Side-chain changes in a minibinder designed against a DUF1398 domain-containing protein

The target is a DUF1398 domain-containing protein from Actinomycetota.

Target sequence: MSSAIENLQAAHERAAQLRPRAHGFPLVAEVLRQAGVNRYHHSIPSGTTLYLTDAGAVVMQADPVVSGMTDVAPWNRDALIAAIRTDQAGDTSYSQFTRSCWEAGVVNYDVDLSGRTCTYAGAGGEQYVESYPQVEVDQR

Starting minibinder sequence: SVVERIERLLRNVQDMTKNELKKELEEIKEQFPGPNVEEQVENIMSLSNFPPVTFIGLRFLIKIVKELEAKQ

Folding the sequences together gives this model.
């Protein structure tokens, strides 16, 4: 097992045991950054995540969203924003959020942990960018 | 049992809303009170809807409960 995989596993374990104070994703992102993750890219239809880390690249394969041949939906920025807001309210599951993004025309998203941005991308080169705040995660 | 309930959460977490998960975790905290259980429940409830971290958090909760039951 590579050191990059060991670092990611330890980062996920650390994040799962922190005492966050309603930080959510910014907390998980900072734990990953401290573990050497520079960015990660998630392909929505395939369910594949590529982590780029100081210790090497790692692929995490989850269940695909689609099977066979399927059309990509037209880009719909308002539907994407609605999916994000519904998820932030706690009213979606991860599976529902991912499918809503796919149905809004999102083919992938990319997290830059140095810049603290999430970029949602469509098949025609469309983008929607969100930033997240810096948080402290050195305490237990 | 509480362990069986947590194992069911682990299998279903990707299809549960955050609000559904929070409700289940509050009920588990009430059914199996104790400082280590309560601490881990609060950690999981504070996590975003980020499955790799949530999976691990639920596995830690199972471990805590099994260790407490084994000491009976």
């Amino acid at each position: 097992m590579s050191s990059a995989i060991e670092n990611l596993q330890a980062a996920h374990e650390r994040a799962a045991q922190l005492r966050p104070r309603a930080h959510g994703f910014p907390l998980v992102a900072e734990v990953l950054r401290q573990a050497g993750v520079n960015r990660y890219h998630h392909s929505i239809p395939s369910g594949t995540t590529l982590y780029l880390t100081d210790a090497g690249a790692v692929v995490m394969q989850a269940d695909p969203v689609v099977s066979g041949m399927t059309d990509v939906a037209p880009w719909n920025r308002d539907a994407l924003i609605a999916a994000i807001r519904t998820d932030q309210a706690g009213d979606t599951s991860y599976s529902q959020f991912t499918r809503s993004c796919w149905e809004a025309g999102v083919v992938n998203y990319d997290v830059d942990l140095s810049g603290r941005t999430c970029t949602y991308a469509g098949a025609g080169g469309e983008q929607y960018v969100e930033s997240y705040p810096q948080v402290e995660v050195d305490q237990r | 049992s509480v362990v069986e309930r947590i194992e069911r959460l682990l299998r279903n977490v990707q299809d549960m809303t955050k609000n559904e998960l929070k409700k289940e975790l509050e009920e588990i905290k009430e059914q199996f009170p104790g400082p280590n259980v309560e601490e881990q429940v609060e950690n999981i409830m504070s996590l975003s809807n980020f499955p790799p971290v949530t999976f691990i958090g639920l596995r830690f909760l199972i471990k805590i409960v099994k260790e407490l039951e084994a000491k009976q």

All structures and effects described here are computational predictions of the complex and its interface, not measurements.

1. The first candidate, compared with the starting design as reference, carries N43D. Binder N43, in helix 3, hydrogen-bonds to the backbone of target Q17. The mutation is predicted to be very harmful, and the binder can no longer be placed reliably. Aspartate has nearly the shape of asparagine but lacks its amide NH2, so it probably cannot donate the bond that a backbone carbonyl would need.

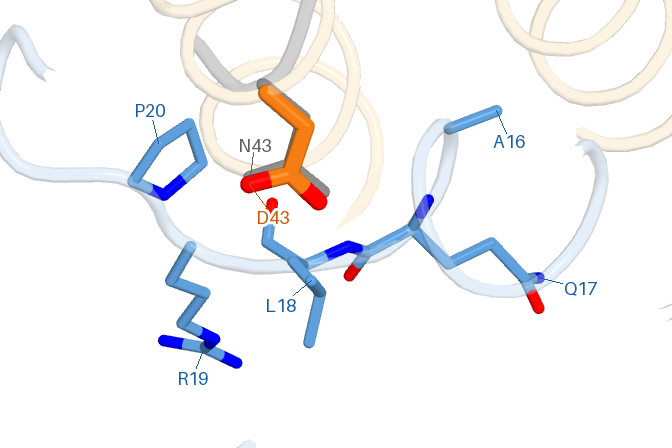
N43D overlaid on the reference pose near target Q17 and L18, with the old side chain gray, the new one orange and target residues blue. In every panel, a dashed line is a polar contact in that particular model; only those that persist from model to model count as bonds in the text.

2. D15E/N43Q lengthens two binder side chains: D15 hydrogen-bonds to target S95, and N43 to the Q17 backbone. The pair is predicted to be harmless, with no real gain. E15 keeps the S95 bond, while Q43 rests against target A16 and L18 and bonds to the L18 backbone. Preserving both functional groups probably makes the extra length tolerable.

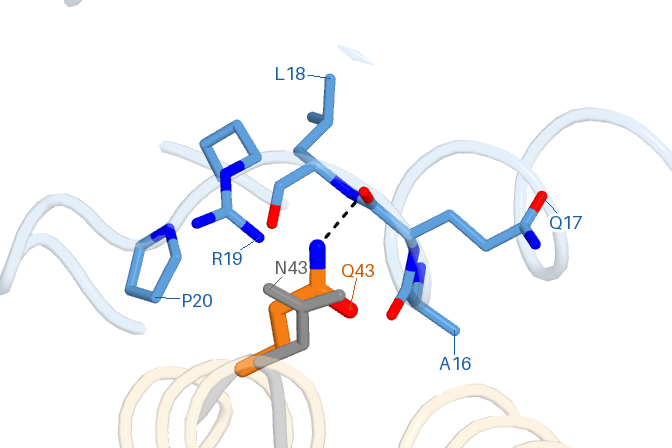
N43Q beside target A16, Q17 and L18.

3. D15P/I56L replaces the binder's partner for target S95, along with a helix 4 residue lying against target H12, E13 and A16. The predicted effect is severely harmful, leaving no dependable model of the complex. Proline cannot reproduce aspartate's hydrogen bond and restricts the loop, although the leucine may also contribute.

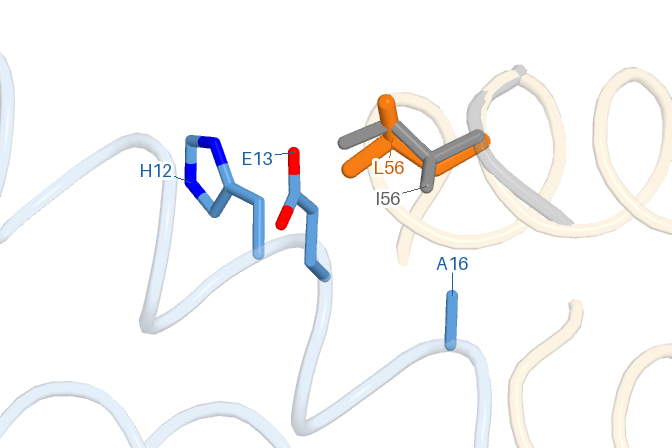
I56L overlaid on the reference pose near target H12, E13 and A16.

4. N19K alters a helix 2 residue that hydrogen-bonds to the backbone of target G90 and to D91. It is predicted to be neutral. Lysine retains the backbone-to-backbone bond with G90, packs against both residues and forms a salt bridge with D91. The new charge pair may simply offset the hydrogen bonds lost with the amide.

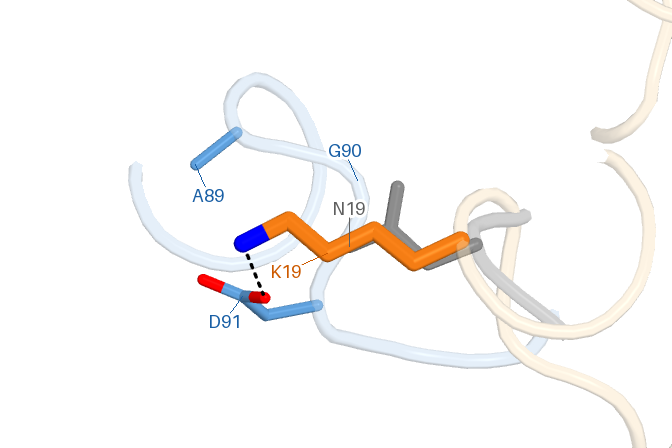
N19K next to target G90 and D91.

5. N49Y puts an aromatic ring in place of a binder loop asparagine that leans on target Y94. The prediction is that this is harmless but no improvement. The tyrosine only grazes Y94, so its larger surface seems to go unused.

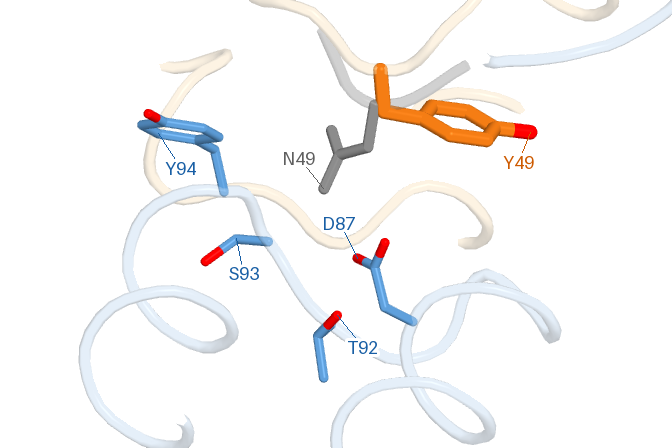
N49Y near target D87 and Y94.

6. Q14S/M16H/G57E changes three binder residues. Q14 bonds through its backbone to target S93, Y94 and S95, M16 brushes T92 to Y94, and G57 lightly contacts A16. Together the mutations are predicted to be highly harmful, and the binder's position becomes uncertain. The loop may be distorted, or glutamate may crowd A16, but the causes cannot be separated.

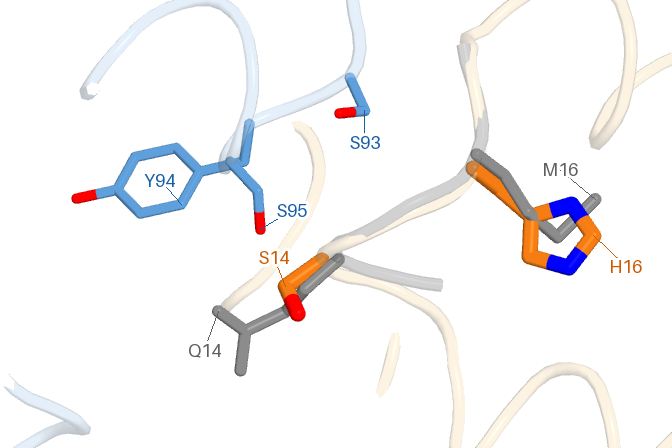
Q14S and M16H overlaid on the reference pose along target S93, Y94 and S95.

7. I56P/F60M acts on helix 4, where I56 contacts target H12, E13 and A16, and F60 covers E13, A16 and Q17. This candidate is predicted to be harmful and yields no trustworthy binding arrangement. Proline lacks the backbone NH that a helix relies on, making it a plausible cause, though it is not tested alone.

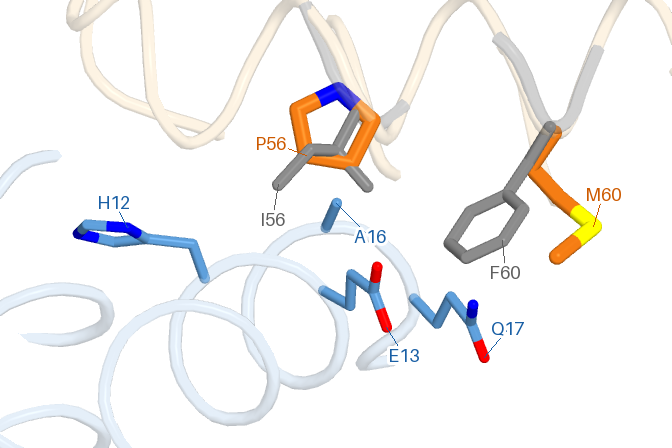
I56P and F60M facing target H12, E13, A16 and Q17.

8. Q14W enlarges the loop residue whose backbone pairs with target S93 to S95. The mutation is predicted to be helpful, and this candidate becomes the reference. The backbone bonds survive, and the indole now packs on target Y94, probably burying nonpolar surface beside them. Elsewhere, binder N49 gains a hydrogen bond to target D87, while binder P52 loses contact with target H12.

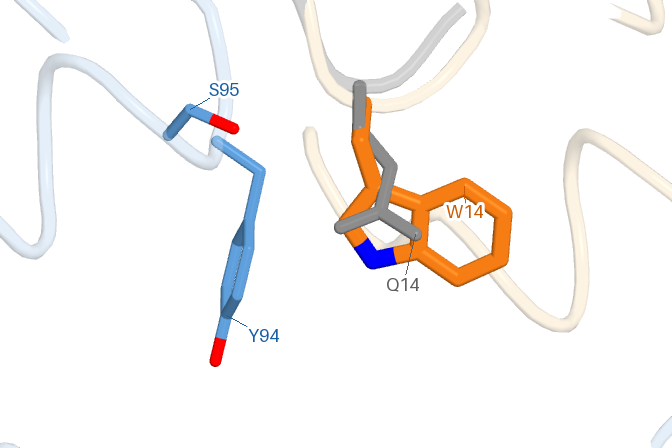
Q14W alongside target Y94 and S95.

9. P51E/F60M replaces binder P51, which sits on target Y94, and F60, which lies over E13, A16 and Q17. A strongly harmful effect is predicted. Both new residues keep those partners, but binder N49 loses its bond to the target T92 backbone, and binder F50 shifts from target F25 toward H12. Proline may be needed to shape the adjoining loop, although F60M, present in both harmful pairs, remains suspect.

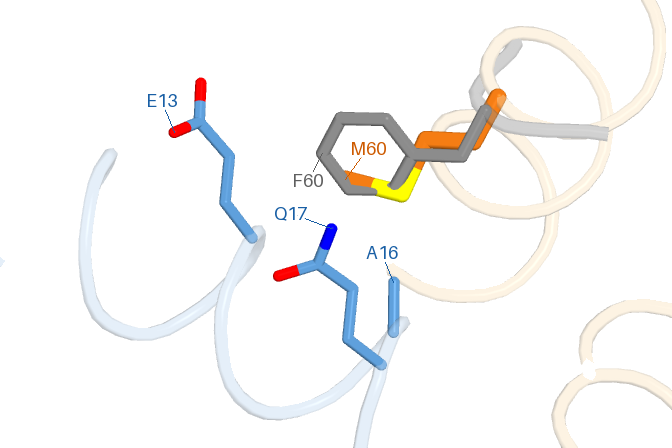
F60M against target E13, A16 and Q17.

10. In T17E/Q40L, the binder gives up a threonine packed on target D91 and T92 and a glutamine bonded to the A16 backbone. The combination is predicted to be harmful. E17 keeps the packing but brings negative charge near D91, and L40 scarcely reaches A16. Binder K18 gains polar contacts, yet binder N43, S46 and N49 lose theirs with target Q17, P20 and D87, respectively, which may outweigh that gain.

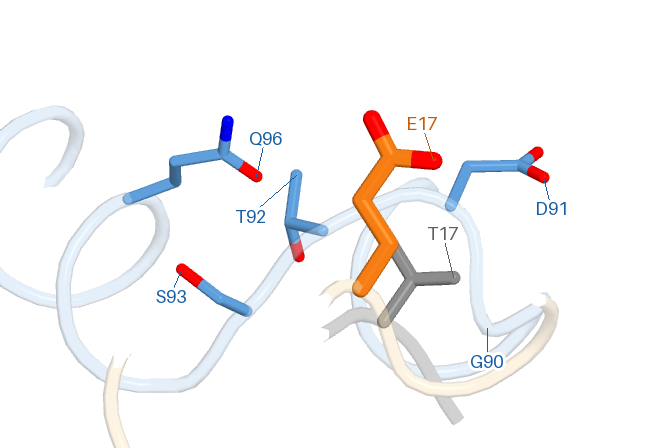
T17E close to target D91 and T92.

11. N43L substitutes a similarly sized hydrocarbon for the asparagine that packs on target Q17 and bonds to its backbone. It is predicted to be very harmful, with no credible placement of the binder. Since glutamine is tolerated here and neither aspartate nor leucine is, the site appears to need a side-chain hydrogen-bond donor.

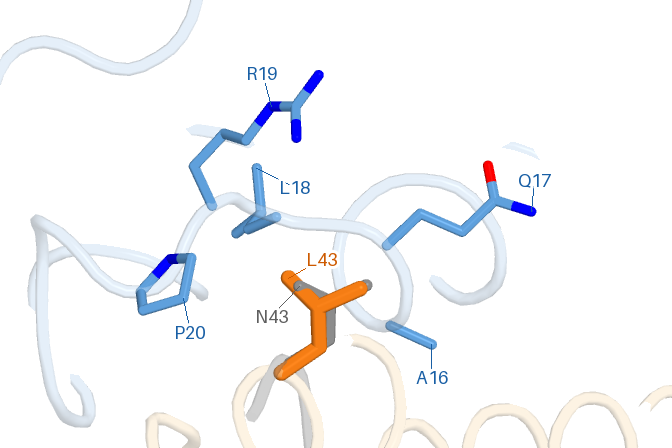
N43L near target Q17 and L18.

12. S48A/I56A/F60I shrinks three binder side chains. S48 rests on target G24 and F25, while I56 and F60 together cover H12, E13, A16 and Q17. The set is predicted to be helpful and is carried into the new reference. A48 keeps its contacts, A56 and I60 make no persistent ones, and binder F50 now reaches target L32 and Y40. Less bulk may let the binder settle differently, but no single mutation can be credited.

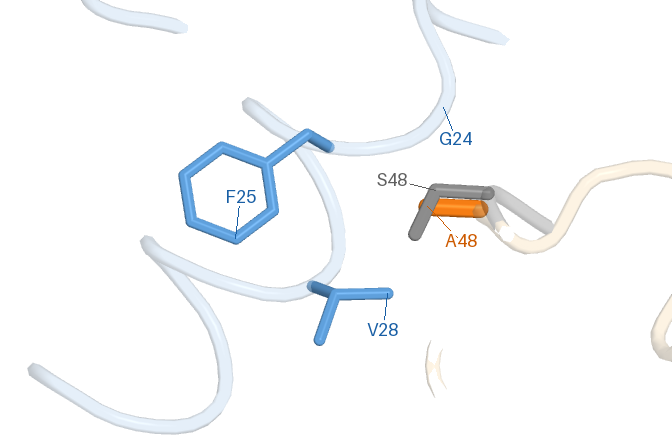
S48A beside target G24, F25 and V28.

13. M16V/N49S alters binder M16, which skims target T92 to Y94, and N49, which now bonds to D87 and the T92 backbone and packs on D87 and Y94. The pair is predicted to be markedly harmful. V16 just brushes S93, S49 just brushes Y94, and binder A48 leaves target G24 and F25. Serine is probably too short to span asparagine's partners, though valine may share the blame.

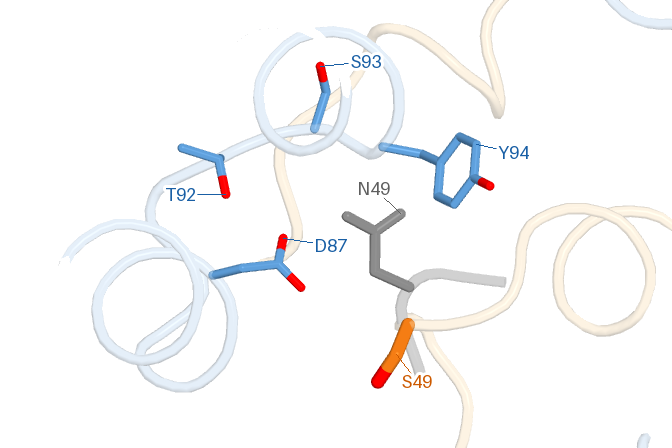
N49S among target D87, T92 and Y94.

14. M16L/T17N/E42Y combines mutations of the lightly contacting M16, of T17 on target D91 and T92, and of E42, which has no lasting partner. The predicted result is harmful. L16 and N17 keep the old contacts and Y42 adds one with target P20, but binder N19 loses its bond to the target A89 backbone and its packing on G90. That loosening may cost more than the tyrosine adds.

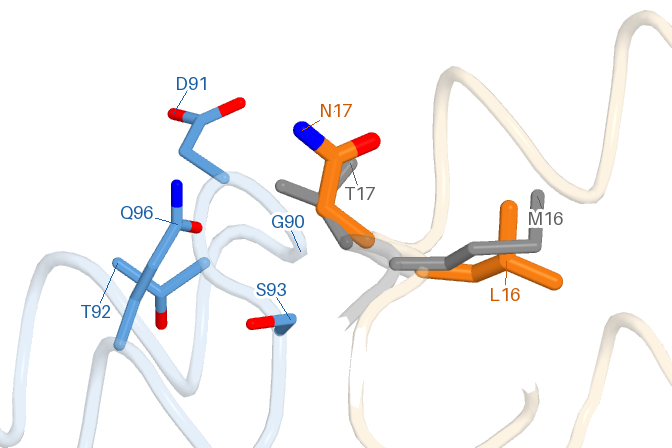
T17N and M16L near target D91, T92 and S93.

15. N49Y returns, in a reference where the asparagine links target D87, T92 and Y94. This time it is predicted to be very harmful. Tyrosine still bonds to and packs on D87, but loses T92 and Y94. The contrast with candidate 5 suggests that position 49 becomes selective once asparagine has a polar network to maintain.

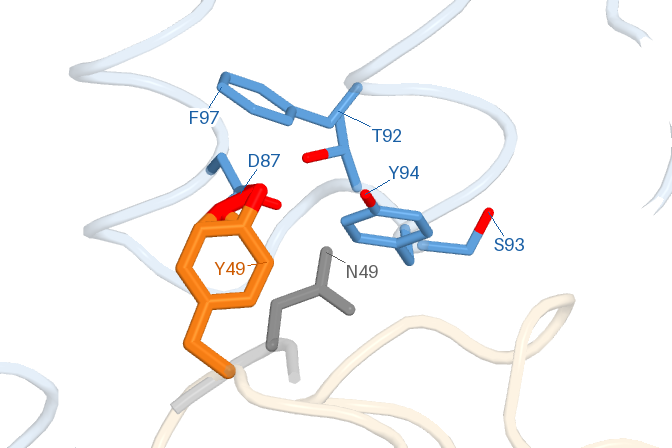
N49Y surrounded by target D87, T92, Y94 and F97.

16. T17Y/E42D enlarges the binder threonine on target D91 and T92 and shortens a glutamate without stable contacts. The mutations are predicted to be severely harmful, and no reliable complex emerges. The ring may not fit against this target loop, though aspartate could also weaken helix 3.

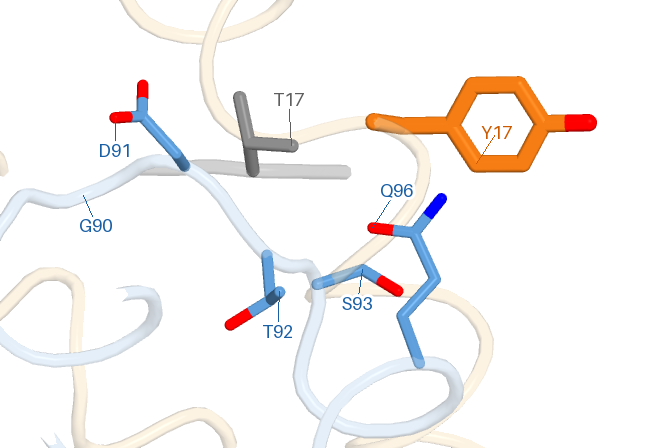
T17Y overlaid on the reference pose near target D91 and T92.

17. N19K/Q40M replaces binder N19, which bonds to target D91 and the A89 and G90 backbones, and Q40, which by now has no consistent contact. The pair is predicted to be helpful, and both mutations enter the reference. K19 again forms a salt bridge with D91, and M40 packs on target A16 and Q17. The earlier neutrality of N19K points toward the flexible methionine, but the background has changed, so this remains an inference.

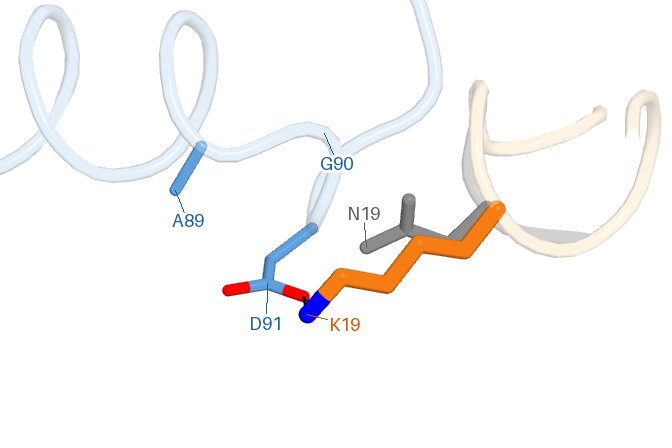
N19K beside target A89, G90 and D91.

18. S46A/F55E changes a binder serine lying on target P20 and a phenylalanine with no sustained target contact. A helpful effect is predicted, and the reference takes up both. A46 stays on P20, E55 gains no partner, and binder W14 now also touches target A62. Alanine favors helices and suits a nonpolar proline ring, but the contacts do not reveal which mutation matters.

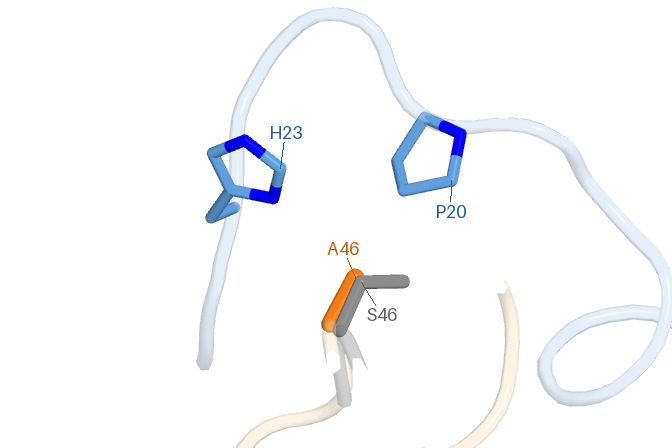
S46A next to target P20 and H23.

19. F50I/P52I replaces binder F50, packed on target F25 and V28, and P52, packed on H12 and M60. The combination is predicted to be harmful, so the reference stands. Both isoleucines keep those partners, and binder E39 even gains a salt bridge with target R19. The contacts do not explain the loss, although the two original rings may offer a better shape or greater rigidity.

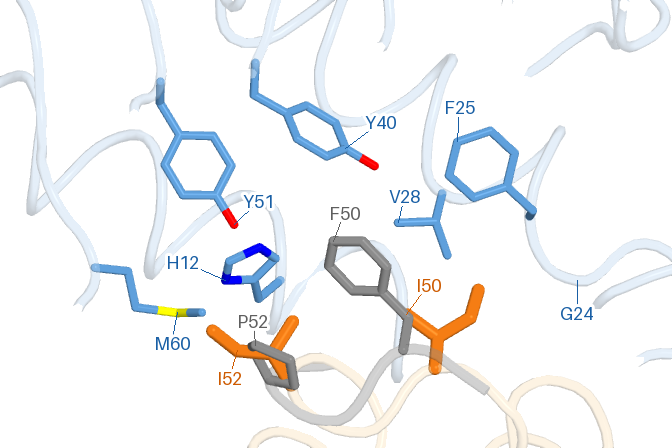
F50I and P52I among target H12, F25, V28 and M60.

The best design overall is candidate 18, which carries Q14W/N19K/Q40M/S46A/S48A/F55E/I56A/F60I. It is predicted to be far better than the starting design, and its interface is modelled with confidence.

Final sequence: SVVERIERLLRNVWDMTKKELKKELEEIKEQFPGPNVEEMVENIMALANFPPVTEAGLRILIKIVKELEAKQ

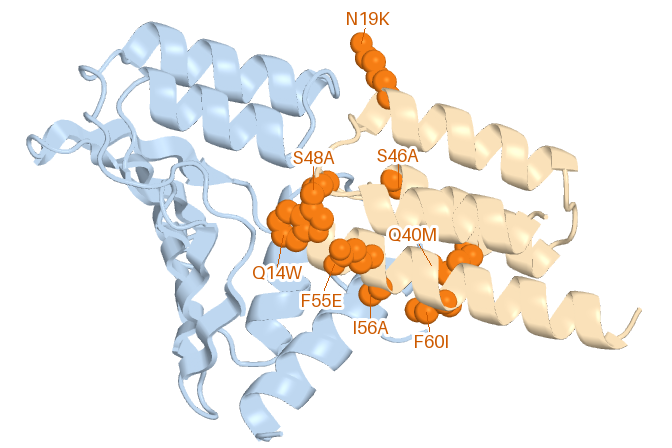
The final complex, with the target pale blue, the binder pale orange and side chains that differ from the start shown as orange spheres.

Along the target segment from D87 to S95, the predictions favor precise polar contacts supported by packing. Binder position 14 pairs its backbone with target Y94 and S95 and benefits from tryptophan. Position 15 suits an acidic partner for S95, position 19 accepts lysine opposite D91, and asparagine at 49 links D87, T92 and Y94. Threonine at 17 and methionine at 16 are best retained, although their replacements are tested only in combinations.

Across target H12 to V28, the predictions favor an amide at binder position 43 that can bond to the target backbone, surrounded by nonpolar side chains. These include methionine at 40, alanines at 46 and 48, and the original F50, P52 and V53, with P51 on target Y94. Alanine at 56 and isoleucine at 60 suffice, and both touch the target helix in the final model. The changes to avoid are aspartate or leucine at 43, disruption of the established network at 49 and, less certainly, new prolines at 15 or 56 and loss of those at 51 and 52.